# A nanobody against the helical face of an ESAT-6-like protein

The surface this nanobody covers belongs to an ESAT-6-like protein from Paenibacillus. It is built from helices, with a patch of small and hydrophobic residues bordered by polar and charged side chains, many of them acidic.

Target sequence: MSGRIEVSPEELRRAAADIRSGSDYGGELVARMSQIIETLNAEWEGVSQQRFRTEAEETKAQLVNFIQMMNSMEQELMSIAARFAEADGQ

Starting nanobody: EVQLVESGGGVVQPGGSLRLSCAASGSVSSRRVMAWYRQAPGKQRELVALISSRGRINSADSVKGRFTISRVNAKDTVYLQMNSLRPEDTALYYCYMFQLRGVDAGEYWGQGTLVTVSS

A model of the two together, with the target as the first chain:
């Protein structure tokens, strides 16, 4: 009774697909952050502009790292789904 | 190392058409956002059109109905078809890529290709 799997391979694949969709949306946000940074650079000069640009670039880098974490989670879920599918077919 | 190389810019009369290409070389992931930006003299760089990793397209209001972004996955190339060109479309056009996955994940910019629309 204990240890029985309650989630099917298909449910795991569906969850992985949802995570992939989220990380793809994150990529679009990175592109739009780059536009915002360039727009403000053209309209704003001085020490405050440089500090904001530095902070914005760091925030964008954190978003990129978060996207990599989501990609890893997606890959892990797909691997688990594959193993469950093999066990079921044996 | 990923490099983006734009081509297809030139001088064209108002109402004319141009097709810009951007070829990506190096280690390119299938999961990437591609876009075209432009910068006119004395103005800020602006997004012209974007195609997401899932193929969703977004374009600036100023170019909707006239410019079309497209991608050929087998060649790692993105295009911008520019129709009904106006003098205000004169700018340096940059290719942009954000690669979501891999050791070369991150943002990449081309050197730009100049489009001049004048009579």
């Amino acid at each position: 009774m204990s240890g029985r799997i309650e989630v099917s391979p298909e449910e795991l694949r569906r969850a992985a697909a949802d995570i992939r969709s989220g990380s793809d949306y994150g990529g679009e946000l990175v592109a739009r952050m780059s536009q915002i940074i360039e727009t403000l650079n053209a309209e704003w000069e001085g020490v405050s502009q440089q500090r904001f640009r530095t902070e914005a670039e760091e925030t964008k880098a954190q978003l990129v790292n978060f996207i990599q974490m989501m990609n890893s989670m997606e890959q892990e879920l797909m691997s688990i789904a594959a193993r469950f599918a093999e066990a079921d077919g044996q | 190392e990923v490099q983006l190389v734009e081509s297809g810019g030139g001088v064209v009369q108002p109402g004319g058409s141009l097709r810009l290409s951007c070829a990506a070389s190096g280690s390119v992931s299938s999961r990437r956002v591609m876009a075209w930006y432009r910068q006119a003299p004395g103005k800020q760089r602006e997004l012209v059109a974007l195609i997401s990793s899932r193929g969703r397209i977004n374009s600036a209001d100023s170019v909707k109905g006239r410019f079309t972004i497209s991608r050929v996955n087998a060649k790692d190339t993105v295009y911008l078809q520019m129709n009904s060109l106006r003098p205000e479309d004169t700018a340096l056009y940059y290719c942009y890529m954000f690669q979501l996955r891999g050791v070369d994940a991150g943002e990449y910019w081309g050197q730009g290709t100049l489009v001049t629309v004048s009579s």

Residues are numbered sequentially along each chain, not by an antibody scheme. Every structure and binding effect here is computed rather than measured.

At the start, the binder's CDR3 lays Phe98 against the target's Gly27, Val30, Val64 and Ile67, while arginines from all three CDR loops pair with the target's Asp24, Glu28 and Glu74. Each design is made from the best one so far, called the parent.

## 1. S53Y

Can you tell me whether binding gets worse or better with S53Y?

Result: Worse, the prediction says. In the parent, Ser53 of CDR2 hydrogen-bonds to the target's Asp24. Tyrosine holds its hydroxyl much farther out and may miss that bond, though its placement is uncertain.

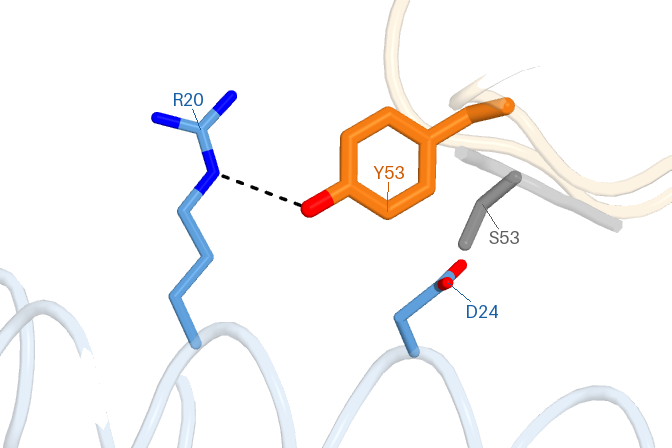
S53Y beside the target's Arg20 and Asp24, with the old side chain gray, the new one orange and target residues blue. Each close-up shows one of several predicted models, with close polar atoms joined by dashes; the description keeps to bonds found in a majority of the models.

## 2. R31Y and V33R

Does the design with R31Y and V33R gain or lose affinity?

Result: It loses predicted affinity. In CDR1, Arg31 forms salt bridges with the target's Asp24 and Glu74, and Val33 rests on its Gly27. No reliable pose emerges, so lost charge pairing and crowding are both only possibilities.

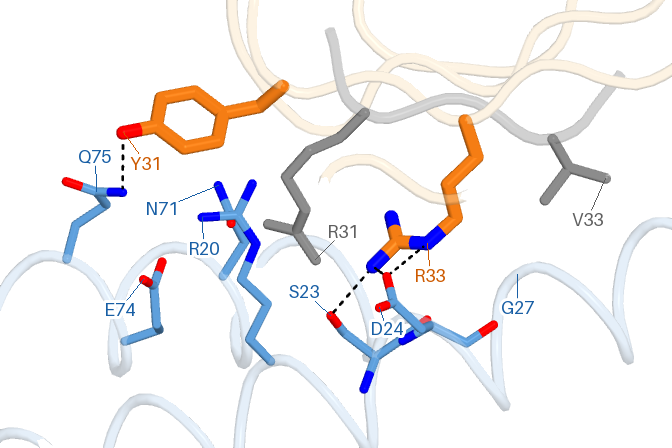
R31Y and V33R near the target's Asp24, Gly27 and Glu74.

## 3. R31N, S52N, L100R and R101L

A quick question: do R31N, S52N, L100R and R101L improve binding?

Result: No, predicted binding is worse. The binder gives up both arginines that pair with the target's Glu74, along with the serine that hydrogen-bonds to its Glu28. The new contacts are unresolved, and no single change can be blamed.

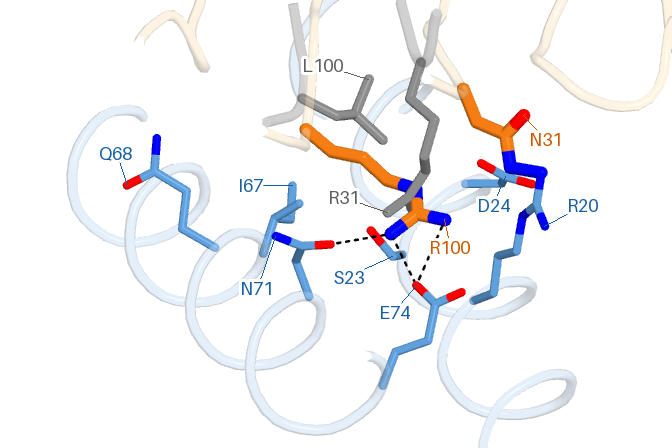
L100R and R31N among the target's Asp24, Ile67, Asn71 and Glu74.

## 4. S53R

Is S53R an improvement or a regression from the parent?

Result: A predicted regression. Arginine could in principle replace serine's hydrogen bond to the target's Asp24 with a salt bridge. This design has no dependable pose, however, and the contacts do not explain the loss.

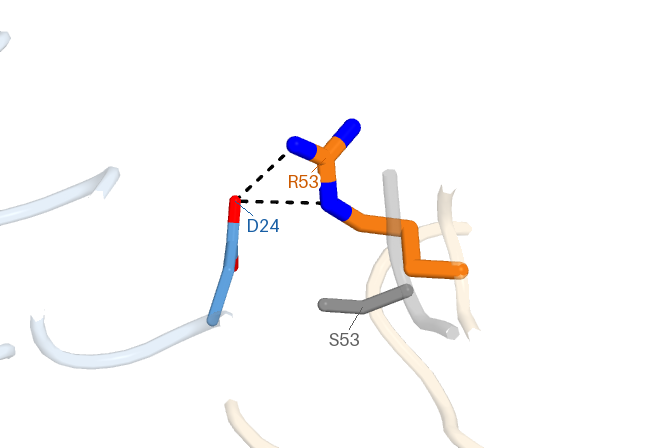
S53R beside the target's Asp24.

## 5. R31L, S53G, R54K and Y96S

Suppose we introduce R31L, S53G, R54K and Y96S. Is binding predicted to drop?

Result: Yes, it is predicted to drop. The parent's Arg31, Ser53 and Arg54 all engage the target's Asp24, and its Tyr96 leans on the target's Ala31. Both regions may be weakened, although the new arrangement is unclear.

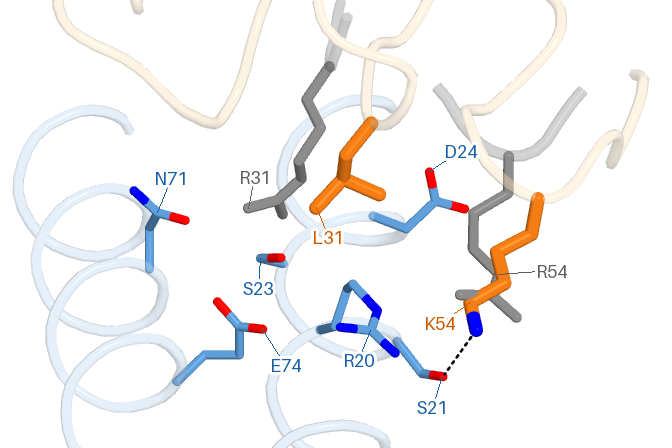
R31L and R54K near the target's Arg20, Asp24 and Glu74.

## 6. V33R and R101K

Is the design with V33R and R101K likely to gain or lose affinity?

Result: It is expected to lose affinity. With no trustworthy pose, we can only infer why. Arginine may crowd the target helix where valine meets Gly27, or the shorter lysine in CDR3 may reach the target's Glu74 less well.

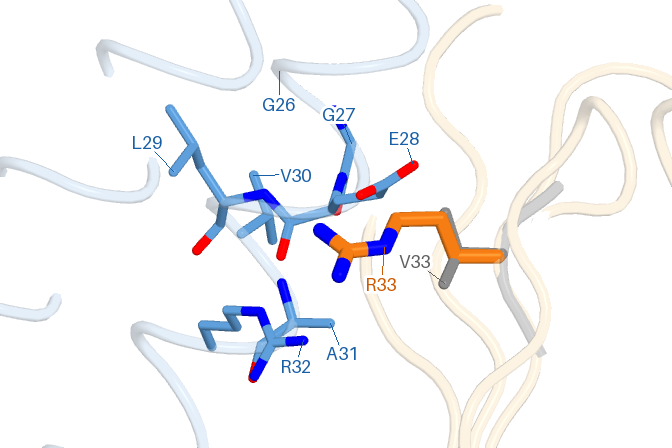
V33R laid onto the parent's pose, along the target's Gly26 to Arg32.

## 7. L100R

Does binding get worse or better with L100R alone?

Result: Worse, as modelled. Leu100 in CDR3 lies against the target's Asp24 and Ile67. A charged group may suit this partly hydrophobic spot poorly, but the arginine cannot be placed with confidence.

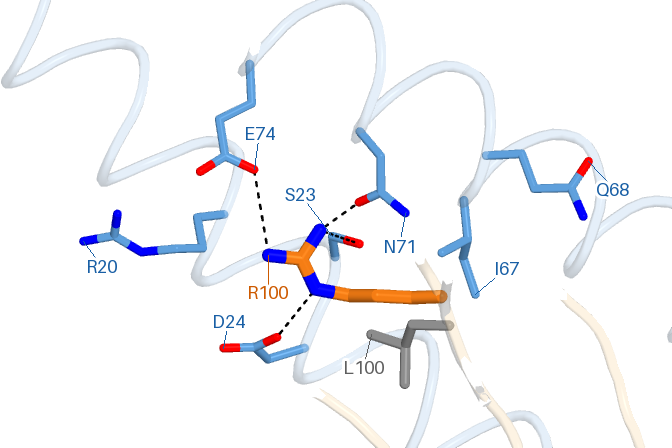
L100R among the target's Asp24, Ile67, Gln68 and Asn71.

## 8. R31N, R54L, L100R and R101L

Tell me, does the binder gain or lose affinity with R31N, R54L, L100R and R101L?

Result: Neither; predicted affinity is about the same, and the parent stays. The salt bridges of three arginines disappear. In exchange, Asn31 hydrogen-bonds to the target's Arg20, Leu54 covers its Arg20, Ser21 and Asp24, Arg100 bonds to its Ser23 and Asn71, and Leu101 touches that same asparagine.

The binder's Ser52, Ser53 and Arg56 also gain bonds to Asp24, which may help compensate. Design 3 shares three of these changes, so keeping Ser52, adding Leu54, or both appears to matter.

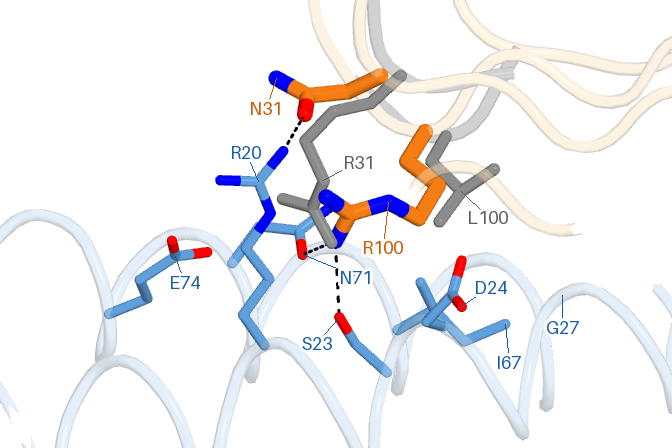
L100R and R31N near the target's Arg20, Ser23 and Asn71.

## 9. Y96D

Does Y96D make the nanobody bind better?

Result: No, it is predicted to bind worse. Tyr96, at the base of CDR3, rests on the target's Ala31. A short, charged aspartate is probably a poor partner for that methyl group, though the pose is unsettled.

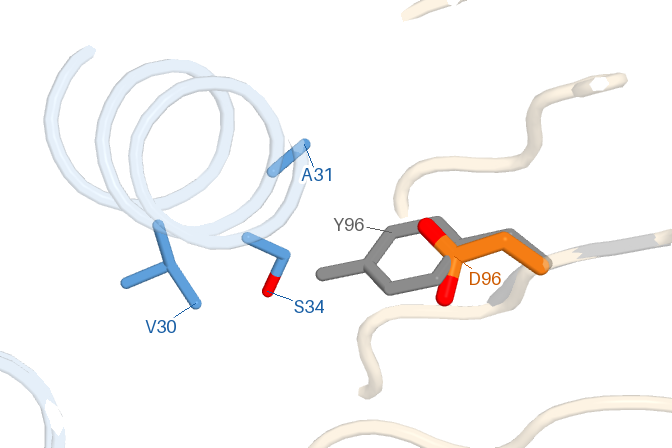
Y96D laid onto the parent's pose, by the target's Val30, Ala31 and Ser34.

## 10. R31E, S52K, R56Y and F98Y

Taken together, are R31E, S52K, R56Y and F98Y an improvement or a regression?

Result: A computed regression, with no firm pose. Glutamate may repel the target's Asp24 and Glu74, the CDR2 changes remove two partners of its Glu28, and Tyr98 brings a hydroxyl to a hydrophobic patch. Any of these could contribute.

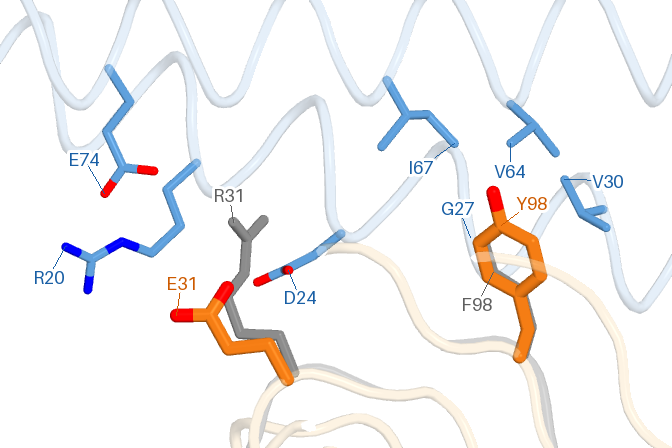
F98Y and R31E with the target's Asp24, Val30, Val64, Ile67 and Glu74.

## 11. Y96F

Assume we make Y96F. Is binding predicted to drop?

Result: Yes, predicted binding falls. Phenylalanine keeps the ring and loses only the hydroxyl, which suggests that this group matters. The parent's contact with the target's Ala31 does not explain why, and the new complex is too uncertain to help.

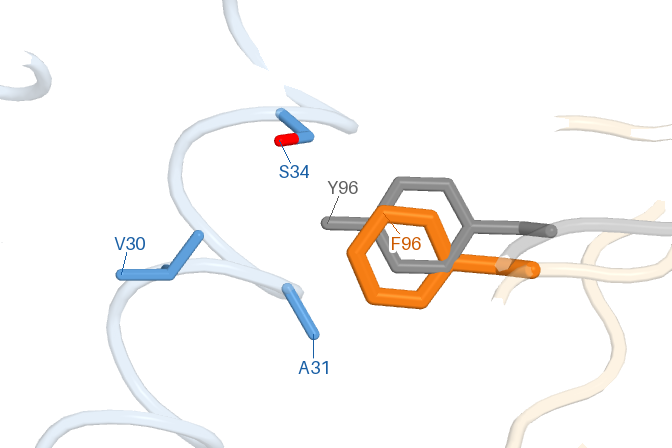
Y96F beside the target's Val30, Ala31 and Ser34.

## 12. V33Y, S53K, N58Q and F98I

Would you expect a gain or a loss of affinity from V33Y, S53K, N58Q and F98I?

Result: A loss is predicted. The parent's Val33 and Phe98 both meet the target's Gly27, Ser53 bonds to its Asp24, and Asn58 only grazes the surface. Reshaping these together may spoil the fit, but no clear pose shows how.

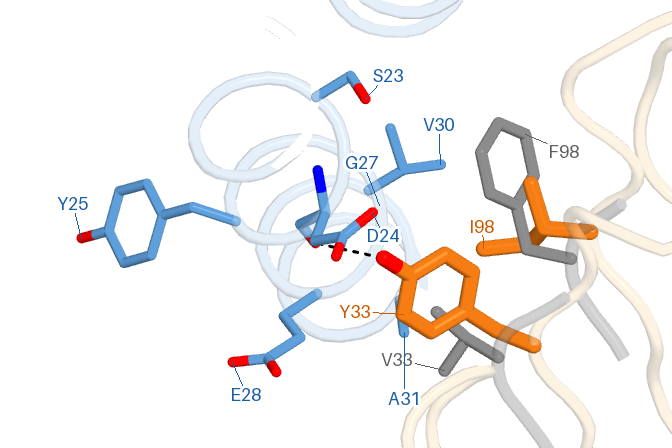
V33Y and F98I near the target's Gly27, Val30 and Ala31.

## 13. L100Y and R101D

Can you say whether binding gets worse or better with L100Y and R101D?

Result: Far better, by prediction, and this design becomes the parent. Like leucine, Tyr100 contacts the target's Asp24 and Ile67 and makes a backbone bond to its Asn71. It also reaches the target's Gly27 and hydrogen-bonds to Asp24. Glycine leaves room on a helix for a flat ring, which may explain the fit.

Asp101 merely brushes the target, giving up the salt bridge to its Glu74. Elsewhere, the binder's Val33 gains contact with the target's Ala31, and Phe98 leaves its Ile67. The tyrosine looks persuasive, but neither change is tested alone.

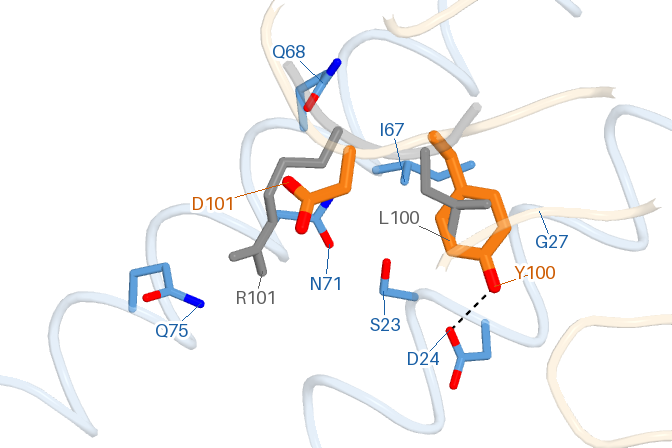
L100Y and R101D among the target's Asp24, Gly27, Ile67 and Asn71.

## 14. S53R

On this parent, does S53R gain or lose affinity?

Result: It gains predicted affinity and is carried forward. Arg53 lies against the target's Asp24 and replaces serine's hydrogen bond with a salt bridge, while the binder's Arg31 gives up its own bridge to that residue.

The same change fares worse in design 4, so its effect depends on the CDR3 changes. Perhaps they settle the binder where this arginine can be useful.

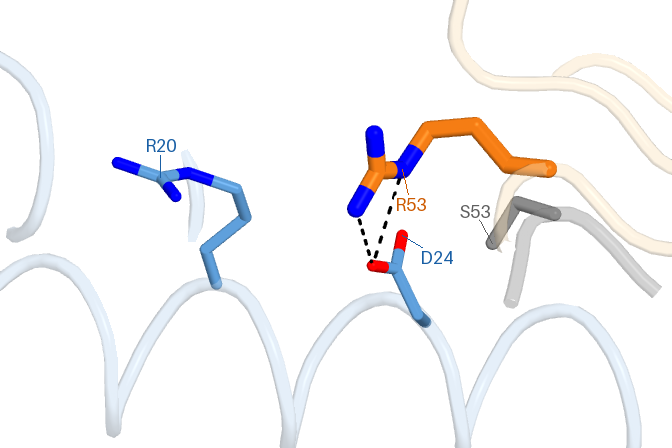
S53R beside the target's Arg20 and Asp24.

## 15. L50N, R56G, F98I and V103P

Another quick question: do L50N, R56G, F98I and V103P improve binding?

Result: Yes, predicted binding goes up, and all four are kept. Ile98 retains the target's Val30 and trades its Gly27 and Val64 for Ala31. Gly56 loses the salt bridge to the target's Glu28, and neither it, Asn50 nor Pro103 makes a lasting contact.

The binder's Tyr37, Tyr100 and Ala105 gain contacts with the target's Gln35, Ser23 and Gln68, respectively. The loops may be settling differently, but the credit belongs to the group.

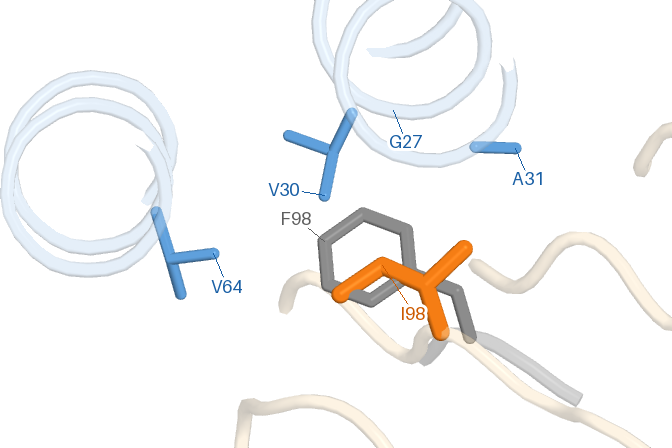
F98I among the target's Gly27, Val30, Ala31 and Val64.

## 16. R31Y and R53N

Is the design with R31Y and R53N an improvement or a regression?

Result: A large predicted regression, so the parent stays. Although Arg31 and Arg53 sit near the target's like-charged Arg20, they form salt bridges with its Glu74 and Asp24, respectively. Losing both bridges plausibly explains the fall, though no convincing pose confirms it.

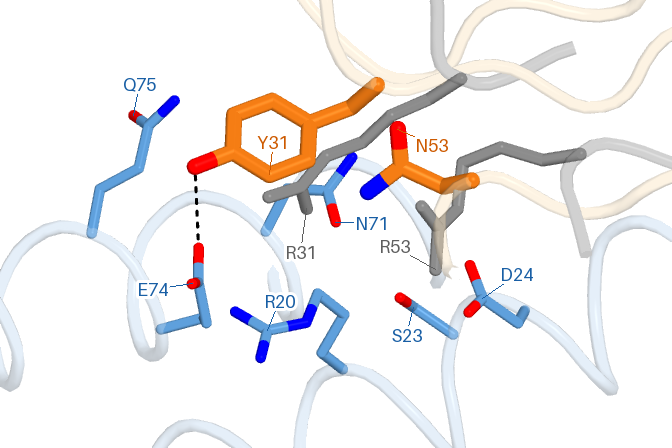
R31Y and R53N near the target's Arg20, Asp24 and Glu74.

## What this target wants from a binder

The best is design 15, which carries L50N, S53R, R56G, F98I, L100Y, R101D and V103P. It is predicted to bind far better than the start, with a confidently modelled interface.

Final sequence: EVQLVESGGGVVQPGGSLRLSCAASGSVSSRRVMAWYRQAPGKQRELVANISRRGGINSADSVKGRFTISRVNAKDTVYLQMNSLRPEDTALYYCYMIQYDGPDAGEYWGQGTLVTVSS

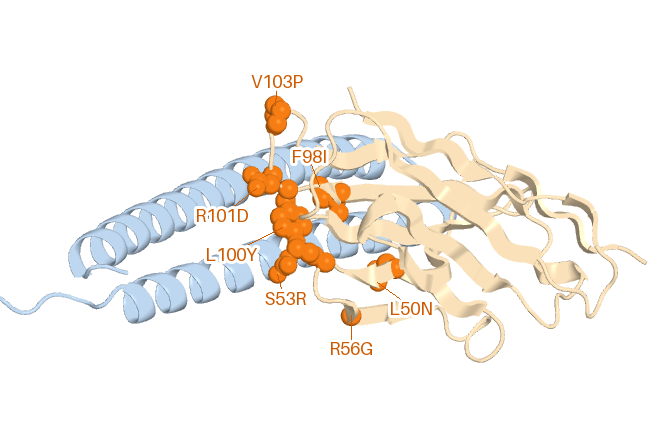
The whole final complex, with the target pale blue, the binder pale orange and side chains that differ from the start as orange spheres.

The predictions favor tyrosine at binder position 100, spanning the target's Gly27 and Ile67 and bonding to its Asp24. It comes paired with Asp101, which in the final model hydrogen-bonds to the target's Asn71. Nearby, they favor Tyr96 and the compact hydrophobic Val33 and Ile98 around the target's Ala31, although isoleucine is supported only as part of a group.

Along the acidic border they favor arginines: in the final design, the binder's Arg31, Arg53 and Arg54 pair with Glu74, Asp24 and Glu28, respectively, and its Ser52 also bonds to Glu28. The binder's Arg45 and Glu107 add salt bridges to the target's Glu38 and Lys60, but no design tests them.

The predictions disfavor phenylalanine or aspartate at position 96, lone S53Y or L100R changes to the starting binder, and the combinations that enlarge Val33. Most designs that remove Arg31 also fare worse. Context matters, though: S53R lowers predicted binding on one parent and raises it on another.